A nanobody against a HicA family toxin, mutant by mutant

The starting design was a nanobody with all three of its binding loops, the CDRs, resting on a type II toxin-antitoxin system HicA family toxin from a Phycisphaerales bacterium. All structures here were modeled, and the binding outcomes are predictions drawn from them rather than measurements.

Target: MPLPKGLRPRQVVRALQRAGWTVARQAGGHLILSKPGRRPIPVPQHKTIKTGLLRRIIVEAGLTVDEFNDLR

Starting nanobody: QVQLVESGGGLVQAGGSLRLSCAASGYTDNFDNVGWFRQAPGKEREGVAAMLIDSGLLLYADSVKGRFTISRDKGKNTVYLQMDSLKPEDTATYYCAALEWDSSGYAYLHWGQGTQVTVSS

Co-folded model of the target and the binder:
């Protein structure tokens, strides 16, 4: 299934929250999402998420693209 | 100006229950989710429970599933955390938090001052 394009930060954060991540803090124009046992994931809070960055976020969250799309 | 004020903390014996309240003043329609975090001394703040406002979807940390329940009284701008079967490991300062997205898409993470929960064995 294709990697979505043109996602806004709110859409990405919502999917990660549904996967059990929480917004733990804000720093440097980013929301910092955390989950026990995983490295924090920074998500920009102000601009469209480019495809390359989205792919990295999905991988760091431990998700497949299909799982991410189901959580959107 | 948004303000969040927690109440309902206290000292309780293991196995007991507490109900925390979070009163929001200036509560806005832009809140995306509201929830509860906790922080024990020497540990990082962790998410406990959250509610996505538009869907009503409830999320819980694994450590509290089946014991804690988040709920909301929209008419009173109040979010609750019912904590049952409390364990000494639940001892922490509990914080109410709200994530807001404004009309330009900028995010604001609002925090309350915290309320202490102490569970004795």
């Amino acid at each position: 299934m294709p990697l979505p394009k043109g996602l806004r930060p709110r859409q990405v954060v919502r999917a990660l929250q549904r996967a059990g991540w929480t917004v733990a803090r804000q720093a440097g124009g980013h929301l910092i999402l955390s989950k026990p046992g995983r490295r924090p994931i920074p998500v920009p809070q102000h601009k469209t998420i480019k495809t390359g960055l989205l792919r990295r976020i999905i991988v760091e969250a431990g998700l497949t693209v299909d799982e991410f799309n189901d959580l959107r | 100006q948004v303000q969040l004020v927690e109440s309902g903390g206290g000292l309780v014996q293991a196995g007991g229950s507490l109900r925390l309240s979070c009163a929001a003043s200036g509560y806005t329609d832009n809140f995306d989710n509201v929830g509860w975090f906790r922080q024990a001394p020497g540990k990082e703040r962790e998410g406990v429970a959250a509610m996505l406002i538009d869907s009503g979807l409830l999320l819980y940390a694994d450590s509290v599933k089946g014991r804690f329940t988040i709920s909301r009284d929209k008419g009173k701008n109040t979010v609750y955390l019912q904590m049952d079967s409390l364990k000494p490991e639940d001892t922490a300062t509990y914080y109410c938090a709200a994530l807001e997205w404004d009309s330009s898409g900028y995010a604001y993470l609002h925090w309350g001052q915290g309320t202490q929960v102490t569970v004795s064995s």

Numbering runs sequentially along each chain, without an antibody scheme. Along the target's helix, the binder's Asp32 and Asn33 in CDR1 met Arg10 and Gln17, while Leu52, Asp54 and Leu57 in CDR2 met Gln17, Arg14 and Arg18. CDR3 reached from that helix across the target's strands to its Gln45 and His46 loop, and framework Phe37 lay on the target's Thr22 and Ala24. Below, substituted residues are always the binder's, and the residues they touch are the target's.

The first mutant was Tyr108Glu/Leu109Gly, in CDR3. Tyr108 had only grazed Gln26, while Leu109 lay across Val23, Arg25 and Gln26 and hydrogen-bonded to Gln26 through its backbone. There was reason to expect much weaker binding. No reliable pose emerged, perhaps because glycine removed a greasy contact and loosened the backbone.

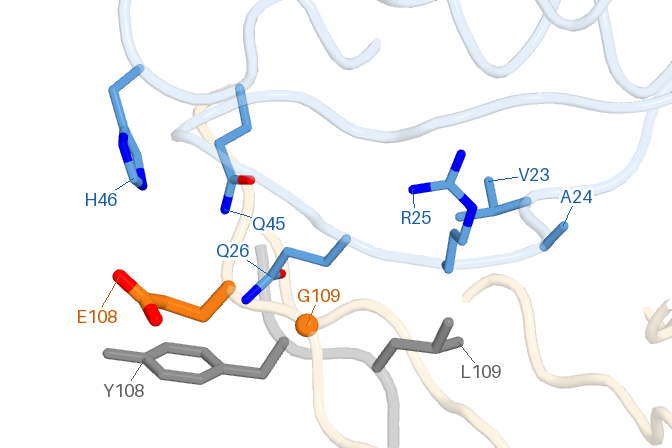
Tyr108Glu/Leu109Gly near the target's Val23, Arg25 and Gln26, with old side chains gray, new ones orange and target residues blue. Here and below, any dashes link polar atoms that lie close in one sampled model; the text follows the consensus of the predictions, so the two can differ.

Leu59Ala/Tyr108Asp changed a CDR2 residue that brushed Gln17, along with the tyrosine beside Gln26. Introducing the pair was predicted to lower binding. Ala59 had no lasting contact, Asp108 still grazed Gln26, and the binder's Phe37 picked up Val23. These small changes did not explain the loss.

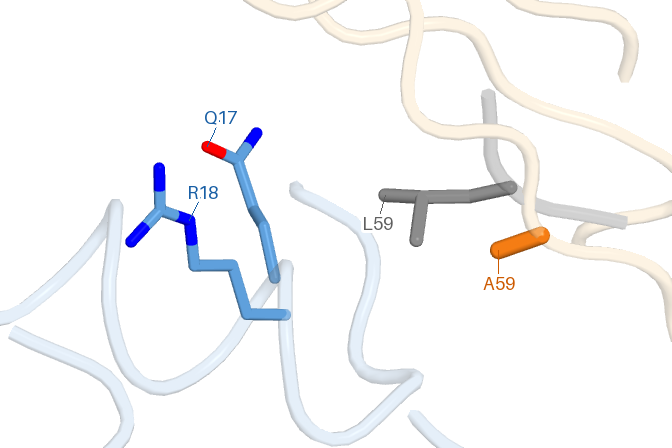
Leu59Ala beside the target's Gln17 and Arg18.

Leu99Phe/Ala107Lys altered two CDR3 residues facing the strands. Leu99 had rested on Val23, and Ala107 on Leu31, with a backbone hydrogen bond to Gln26. This variant was predicted to bind far less tightly than the running best, still the starting design. Its placement was uncertain. The ring may have crowded Val23, or lysine's charge may have suited the nonpolar Leu31 poorly.

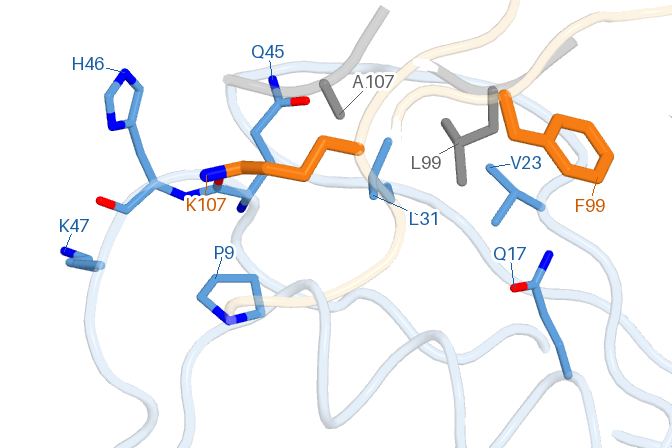
Leu99Phe/Ala107Lys laid onto the earlier pose, near the target's Val23, Leu31 and Gln45.

Tyr106Arg/Leu109Phe replaced the CDR3 tyrosine lying on Gln45 and His46, and the leucine spanning the strand. The models gave reason to expect much weaker binding. Arg106 merely skimmed Gln45, and Phe109 kept Val23 but lost Arg25 and the bond to Gln26. Phe37 also reached Val23, but CDR3's thinner grip probably mattered more.

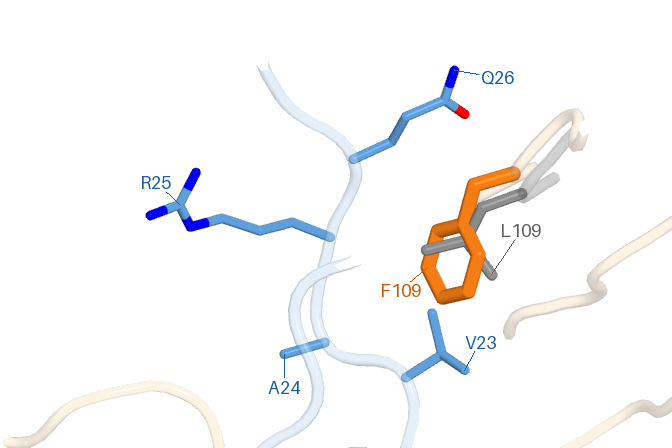
Leu109Phe against the target's Val23, Arg25 and Gln26.

Leu57Lys/Tyr106Gly changed the leucine on Arg18 and the tyrosine on Gln45 and His46. These substitutions were predicted to lower binding. Lys57 hardly reached Arg18, and Gly106 hardly reached His46. Lysine beside arginine invites repulsion, and glycine offers no side chain, so either could have contributed.

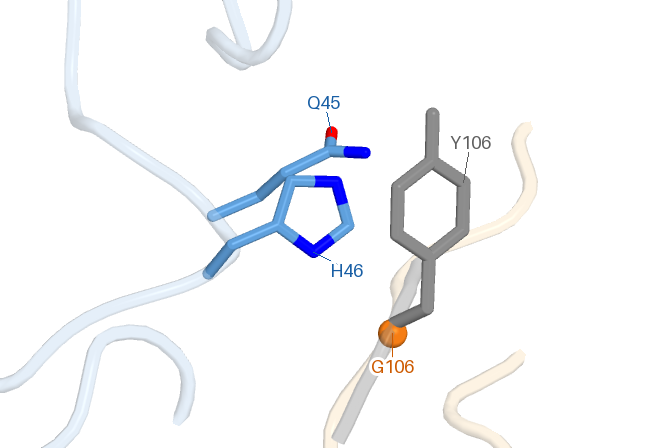
Tyr106Gly beside the target's Gln45 and His46.

Asp32Pro/Tyr106Glu replaced the aspartate salt-bridged to Arg10, plus the same tyrosine. The mutant was expected to bind far less tightly than the running best. The pose shifted, and Pro32 made no stable contact. Glu106 hydrogen-bonded to His46, and the backbones of the binder's Ser104 and Gly105 bonded to Arg8 and Arg10. But its Trp101 left Leu31, Leu109 left Arg25, and Ala107 lost its bond to Gln26, so the new bonds apparently did not repay the lost hold on the strands.

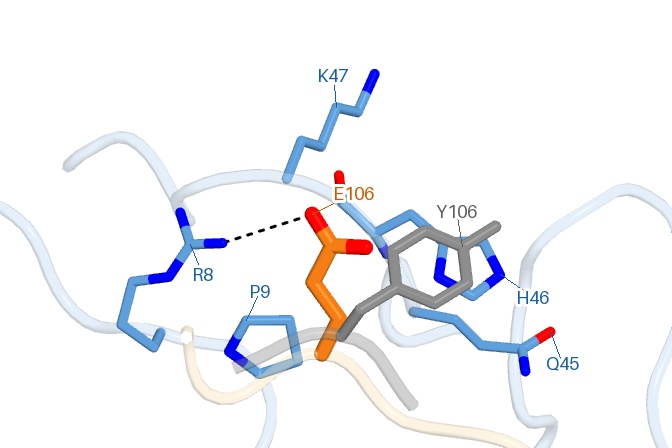
Tyr106Glu near the target's Gln45, His46 and Lys47, with the old binder laid onto the new pose.

Leu59Gln/Tyr108Leu revisited the light contacts with Gln17 and Gln26. Much weaker binding was to be expected. The complex could not be modeled with confidence, a larger effect than such marginal contacts could explain.

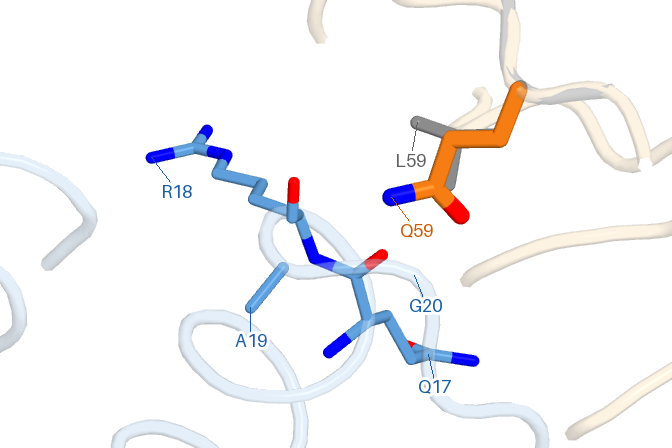
Leu59Gln laid onto the earlier pose, near the target's Gln17, Arg18 and Gly20.

Tyr106Gly/Leu109Tyr again changed the residues on the His46 loop and the Val23 to Gln26 strand. Introducing it was predicted to lower binding sharply. No dependable pose was found. Tyr106Gly had cost less alongside Leu57Lys, hinting that a ring at 109 fitted poorly, though neither mutant isolated it.

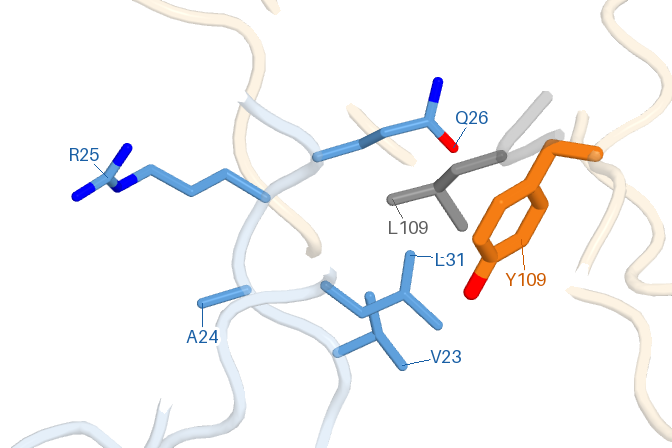
Leu109Tyr near the target's Val23, Arg25 and Gln26.

Gly105Lys/Tyr108Trp enlarged two CDR3 residues that had brushed Gln45 and Gln26. This variant was predicted to bind less tightly than the running best. Lys105 only skimmed His46, and Trp108 only Gln26. The extra bulk bought no packing, and losing glycine may have strained the loop.

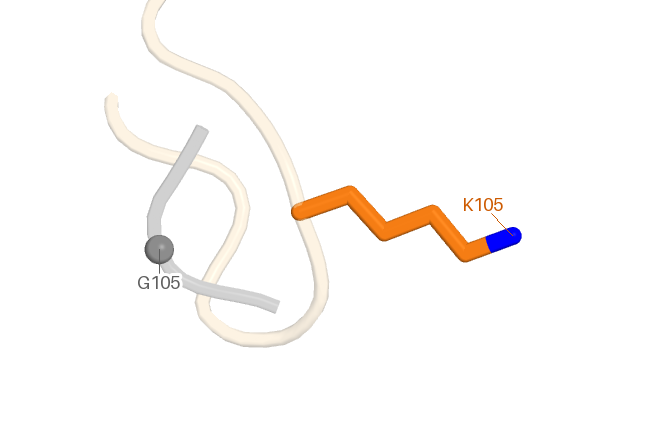
Gly105Lys, with the old binder laid onto the new pose and no target residue close enough to draw.

Trp101Arg/Tyr106Thr replaced two CDR3 aromatics. Trp101 had covered Pro9, Arg10, Val13 and Leu31, and Tyr106 had covered Gln45 and His46. There was reason to expect far weaker binding. The pose became unreliable, plausibly because arginine put positive charge on a largely nonpolar patch beside Arg10, while threonine offered less surface than tyrosine.

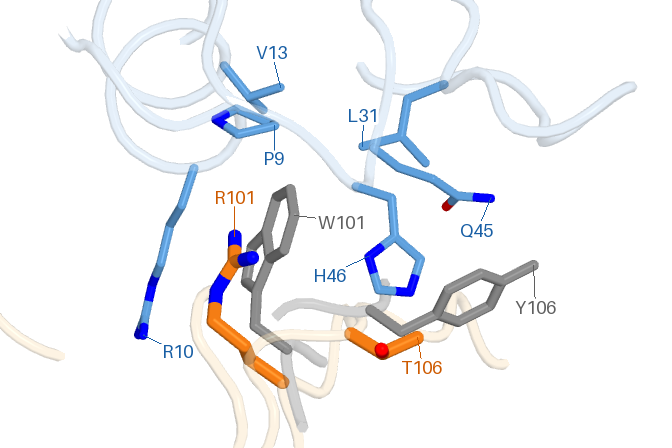
Trp101Arg/Tyr106Thr laid onto the earlier pose, near the target's Pro9, Arg10, Val13, Leu31 and His46.

Asp32Thr/Trp101Asp changed both Arg10's salt-bridge partner and the tryptophan on that patch. The pair was predicted to lower binding greatly. Again there was no trustworthy pose. Aspartate could complement Arg10, but was probably too small and polar to cover Val13 and Leu31.

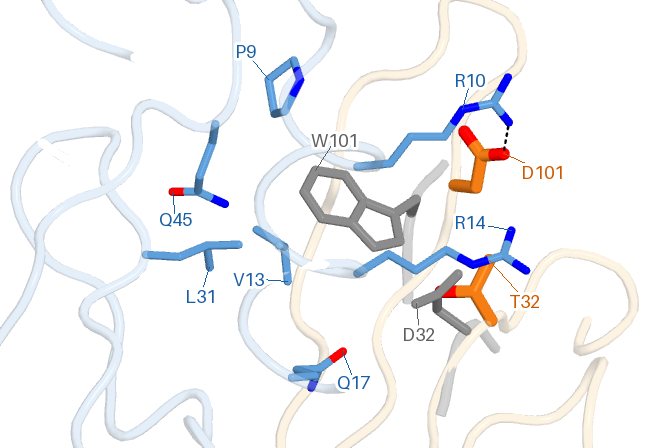
Asp32Thr/Trp101Asp near the target's Pro9, Arg10, Val13 and Leu31.

Asp32Ser/Leu52Arg replaced the aspartate paired with Arg10 and the CDR2 leucine resting on Gln17. This variant was predicted to bind more tightly than the running best, and it took over that role. Ser32 only grazed Arg10, but Arg52 hydrogen-bonded to Gln17 and lay against Arg14 despite their like charges. The binder's Asp54, already paired with Arg14, may have softened the repulsion. Credit could not be divided, but the salt bridge to Arg10 was evidently dispensable here.

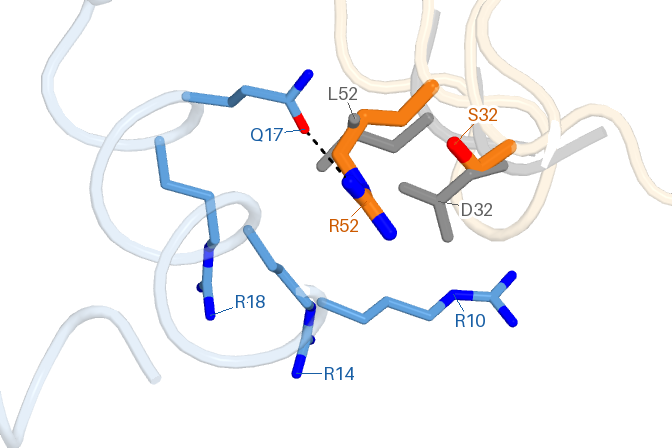
Asp32Ser/Leu52Arg beside the target's Arg10, Arg14 and Gln17.

On this new background came Gly105Ala/Leu109Glu. Gly105 now brushed Arg8, and Leu109 lay on Arg25 and Gln26, retaining its backbone bond. Far weaker binding was expected. No pose was convincing. Although glutamate might have paired with Arg25, the strand may have needed leucine's shape, or the loop its glycine.

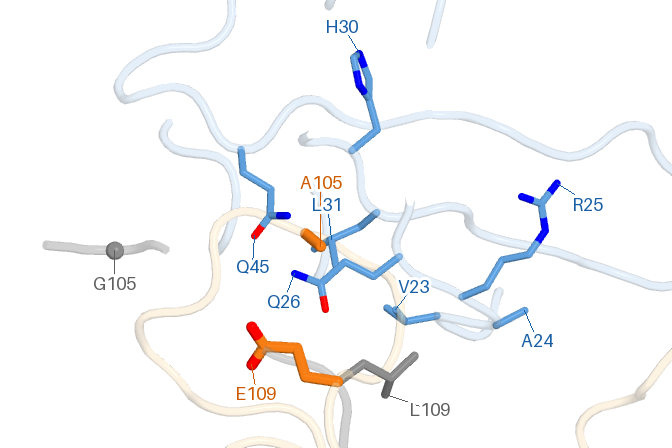
Gly105Ala/Leu109Glu laid onto the earlier pose, near the target's Arg25, Gln26 and Leu31.

Arg52Lys/Leu59Ala changed the arginine on Arg14 and Gln17, and a leucine now resting on Gly20. Introducing them was predicted to lower binding sharply. Lys52 just grazed Gln17, Ala59 just grazed Thr22, and the binder's Leu57 came off Arg18. Positive charge at 52 seemed insufficient: arginine's flat, hydrogen-bonding tip may have mattered, as may the trimming of Leu59.

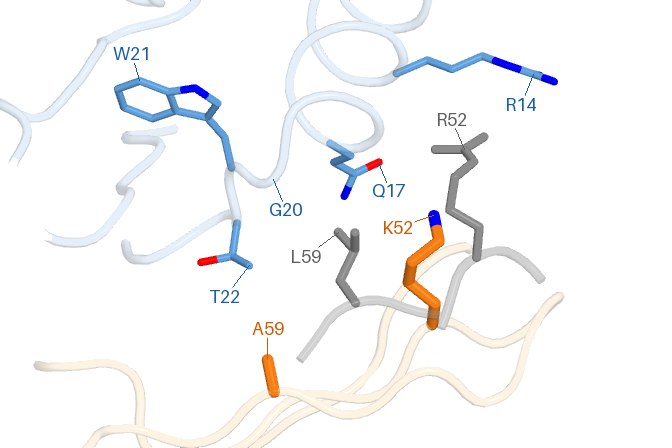
Arg52Lys/Leu59Ala near the target's Arg14, Gln17, Gly20 and Thr22.

Trp101Ile/Ala107Leu altered the tryptophan on the nonpolar patch and the alanine on Leu31, whose backbone now bonded to Gln26 and Gln45. The mutant was expected to bind far less tightly than the running best. Its pose was unresolved. Both new residues were hydrophobic, suggesting that shape mattered as well as greasiness.

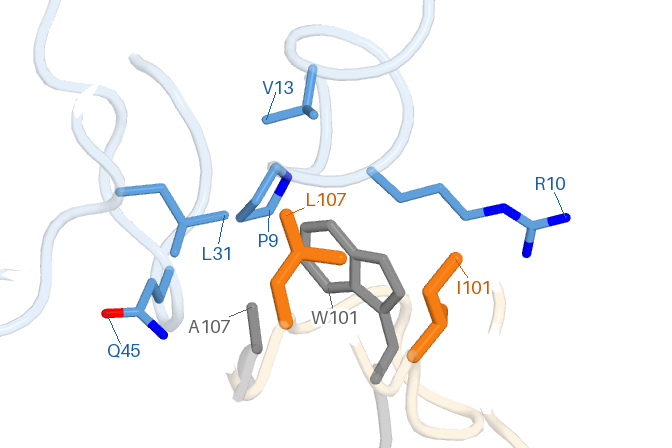
Trp101Ile/Ala107Leu near the target's Pro9, Val13 and Leu31.

Leu59Tyr/Tyr108Met changed the residues on Gly20 and beside Gln26. There was reason to expect much weaker binding. In a shifted pose, Tyr59 settled on Thr22 and Ala24, and Met108 had no persistent contact. The binder's Gly105 and Tyr106 gained bonds to Arg10 and Arg8, but Phe37 left Thr22 and Arg52 left Arg14. The larger residue at 59 may have levered the binder out of place.

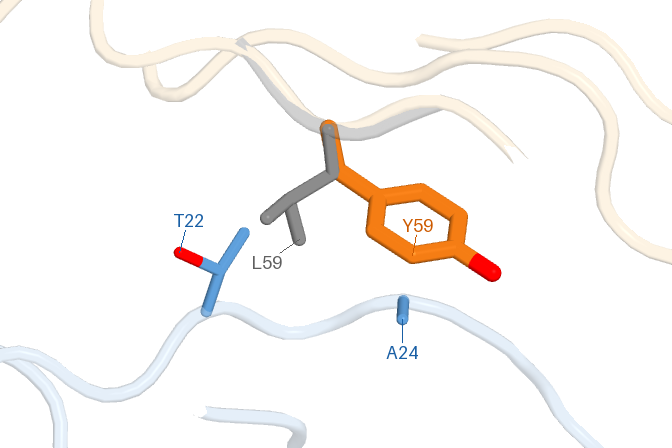
Leu59Tyr by the target's Thr22 and Ala24, with the old binder laid onto the new pose.

Leu57Thr/Tyr106His shortened the residues lying on Arg18 and Gln45. The substitutions were predicted to lower binding greatly. Thr57 lost steady contact, and His106 lay on His46 instead. Threonine was probably too short for Arg18, and histidine may have been an incomplete stand-in for tyrosine.

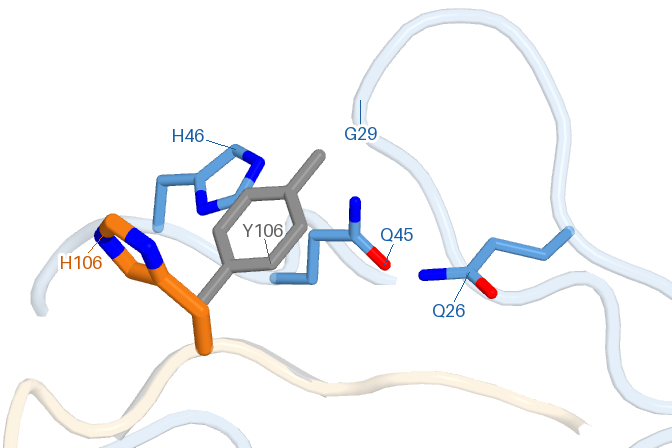
Tyr106His near the target's Gln45 and His46.

Ser32Leu/Tyr108Met changed residues that only skimmed Arg10 and Gln26. This variant was predicted to bind far less tightly than the running best. It yielded no reliable pose. The old contacts offered little explanation, though every mutant replacing Tyr108 had fared poorly, so that ring may have supported CDR3's shape.

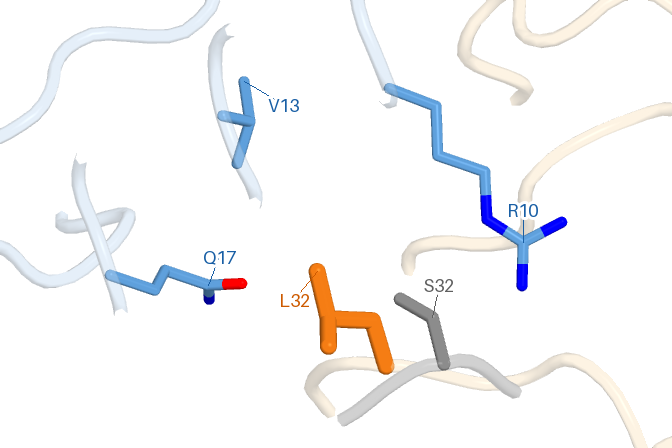
Ser32Leu near the target's Arg10, Val13 and Gln17.

Asn33Thr/Ala107Met changed the CDR1 asparagine hydrogen-bonded to Gln17, and the alanine on Leu31 with backbone bonds to Gln26 and Gln45. There was reason to expect stronger binding, and this became the running best. Thr33 kept the bond to Gln17. In a shifted pose, Met107 covered Pro9, Arg10, Val13 and Leu31, with backbone bonds to Gln45 and His46. The binder's Trp101 ceded Pro9 and Val13 and Phe37 left Thr22, while Arg52 packed against Gln17, Leu99 reached Leu31 and Gly105 bonded to Arg10's backbone. Flexible, uncharged methionine may have fitted the patch better than lysine or branched leucine, though each came with a different partner substitution.

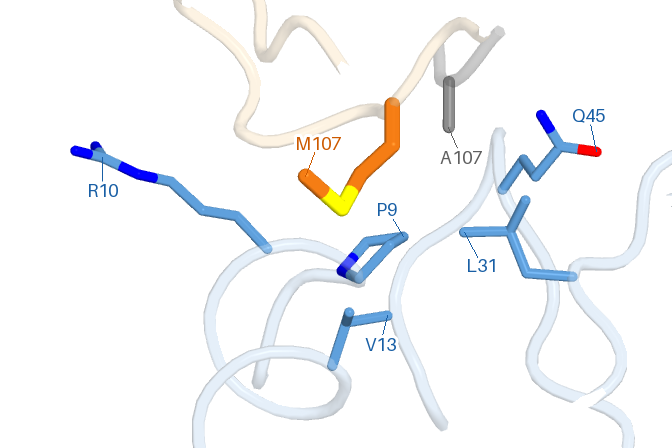
Ala107Met against the target's Pro9, Arg10, Val13, Leu31 and Gln45.

The best design overall carried Asp32Ser/Asn33Thr/Leu52Arg/Ala107Met. It was predicted to bind far better than the start, with a confidently modeled interface. Its framework also contributed, with Glu44 salt-bridged to the target's Arg25, Gly47 backbone-bonded to Ala24, Phe37 on Val23 and Asp62 on Pro36.

Final nanobody: QVQLVESGGGLVQAGGSLRLSCAASGYTDNFSTVGWFRQAPGKEREGVAAMRIDSGLLLYADSVKGRFTISRDKGKNTVYLQMDSLKPEDTATYYCAALEWDSSGYMYLHWGQGTQVTVSS

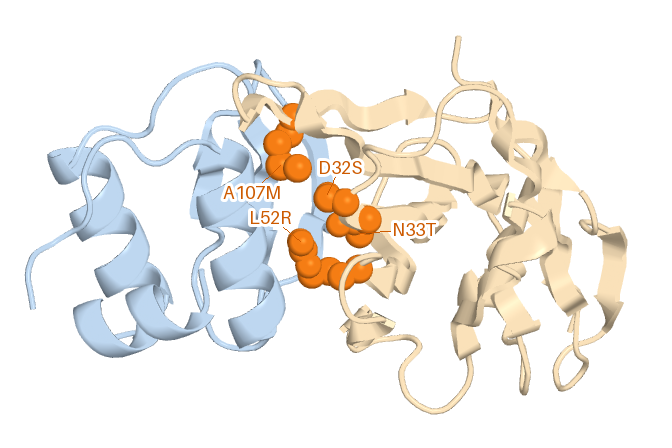
The final complex, with the target pale blue, the binder pale orange and side chains that differ from the start as orange spheres.

For this target, the predictions favored nonpolar cover for its Pro9, Val13 and Leu31, best supplied by the binder's Met107 and Leu99, with Trp101 alongside on Arg10. Along the target's helix, they favored hydrogen bonds to Gln17 from Thr33 and Arg52, an acid at 54 for Arg14, leucines at 57 and 59, and a small serine at 32. CDR3 did best keeping Gly105, tyrosines at 106 and 108 against the target's His46, and Leu109 on its Gln26.

The predictions disfavored charges on the nonpolar patch, and rings, glutamate or glycine at the binder's position 109. They also cautioned against treating light contacts such as 59 and 108 as free to change, or choosing residues by charge alone on this arginine-rich surface. Since substitutions always came in pairs, these preferences remain inferences about the individual positions.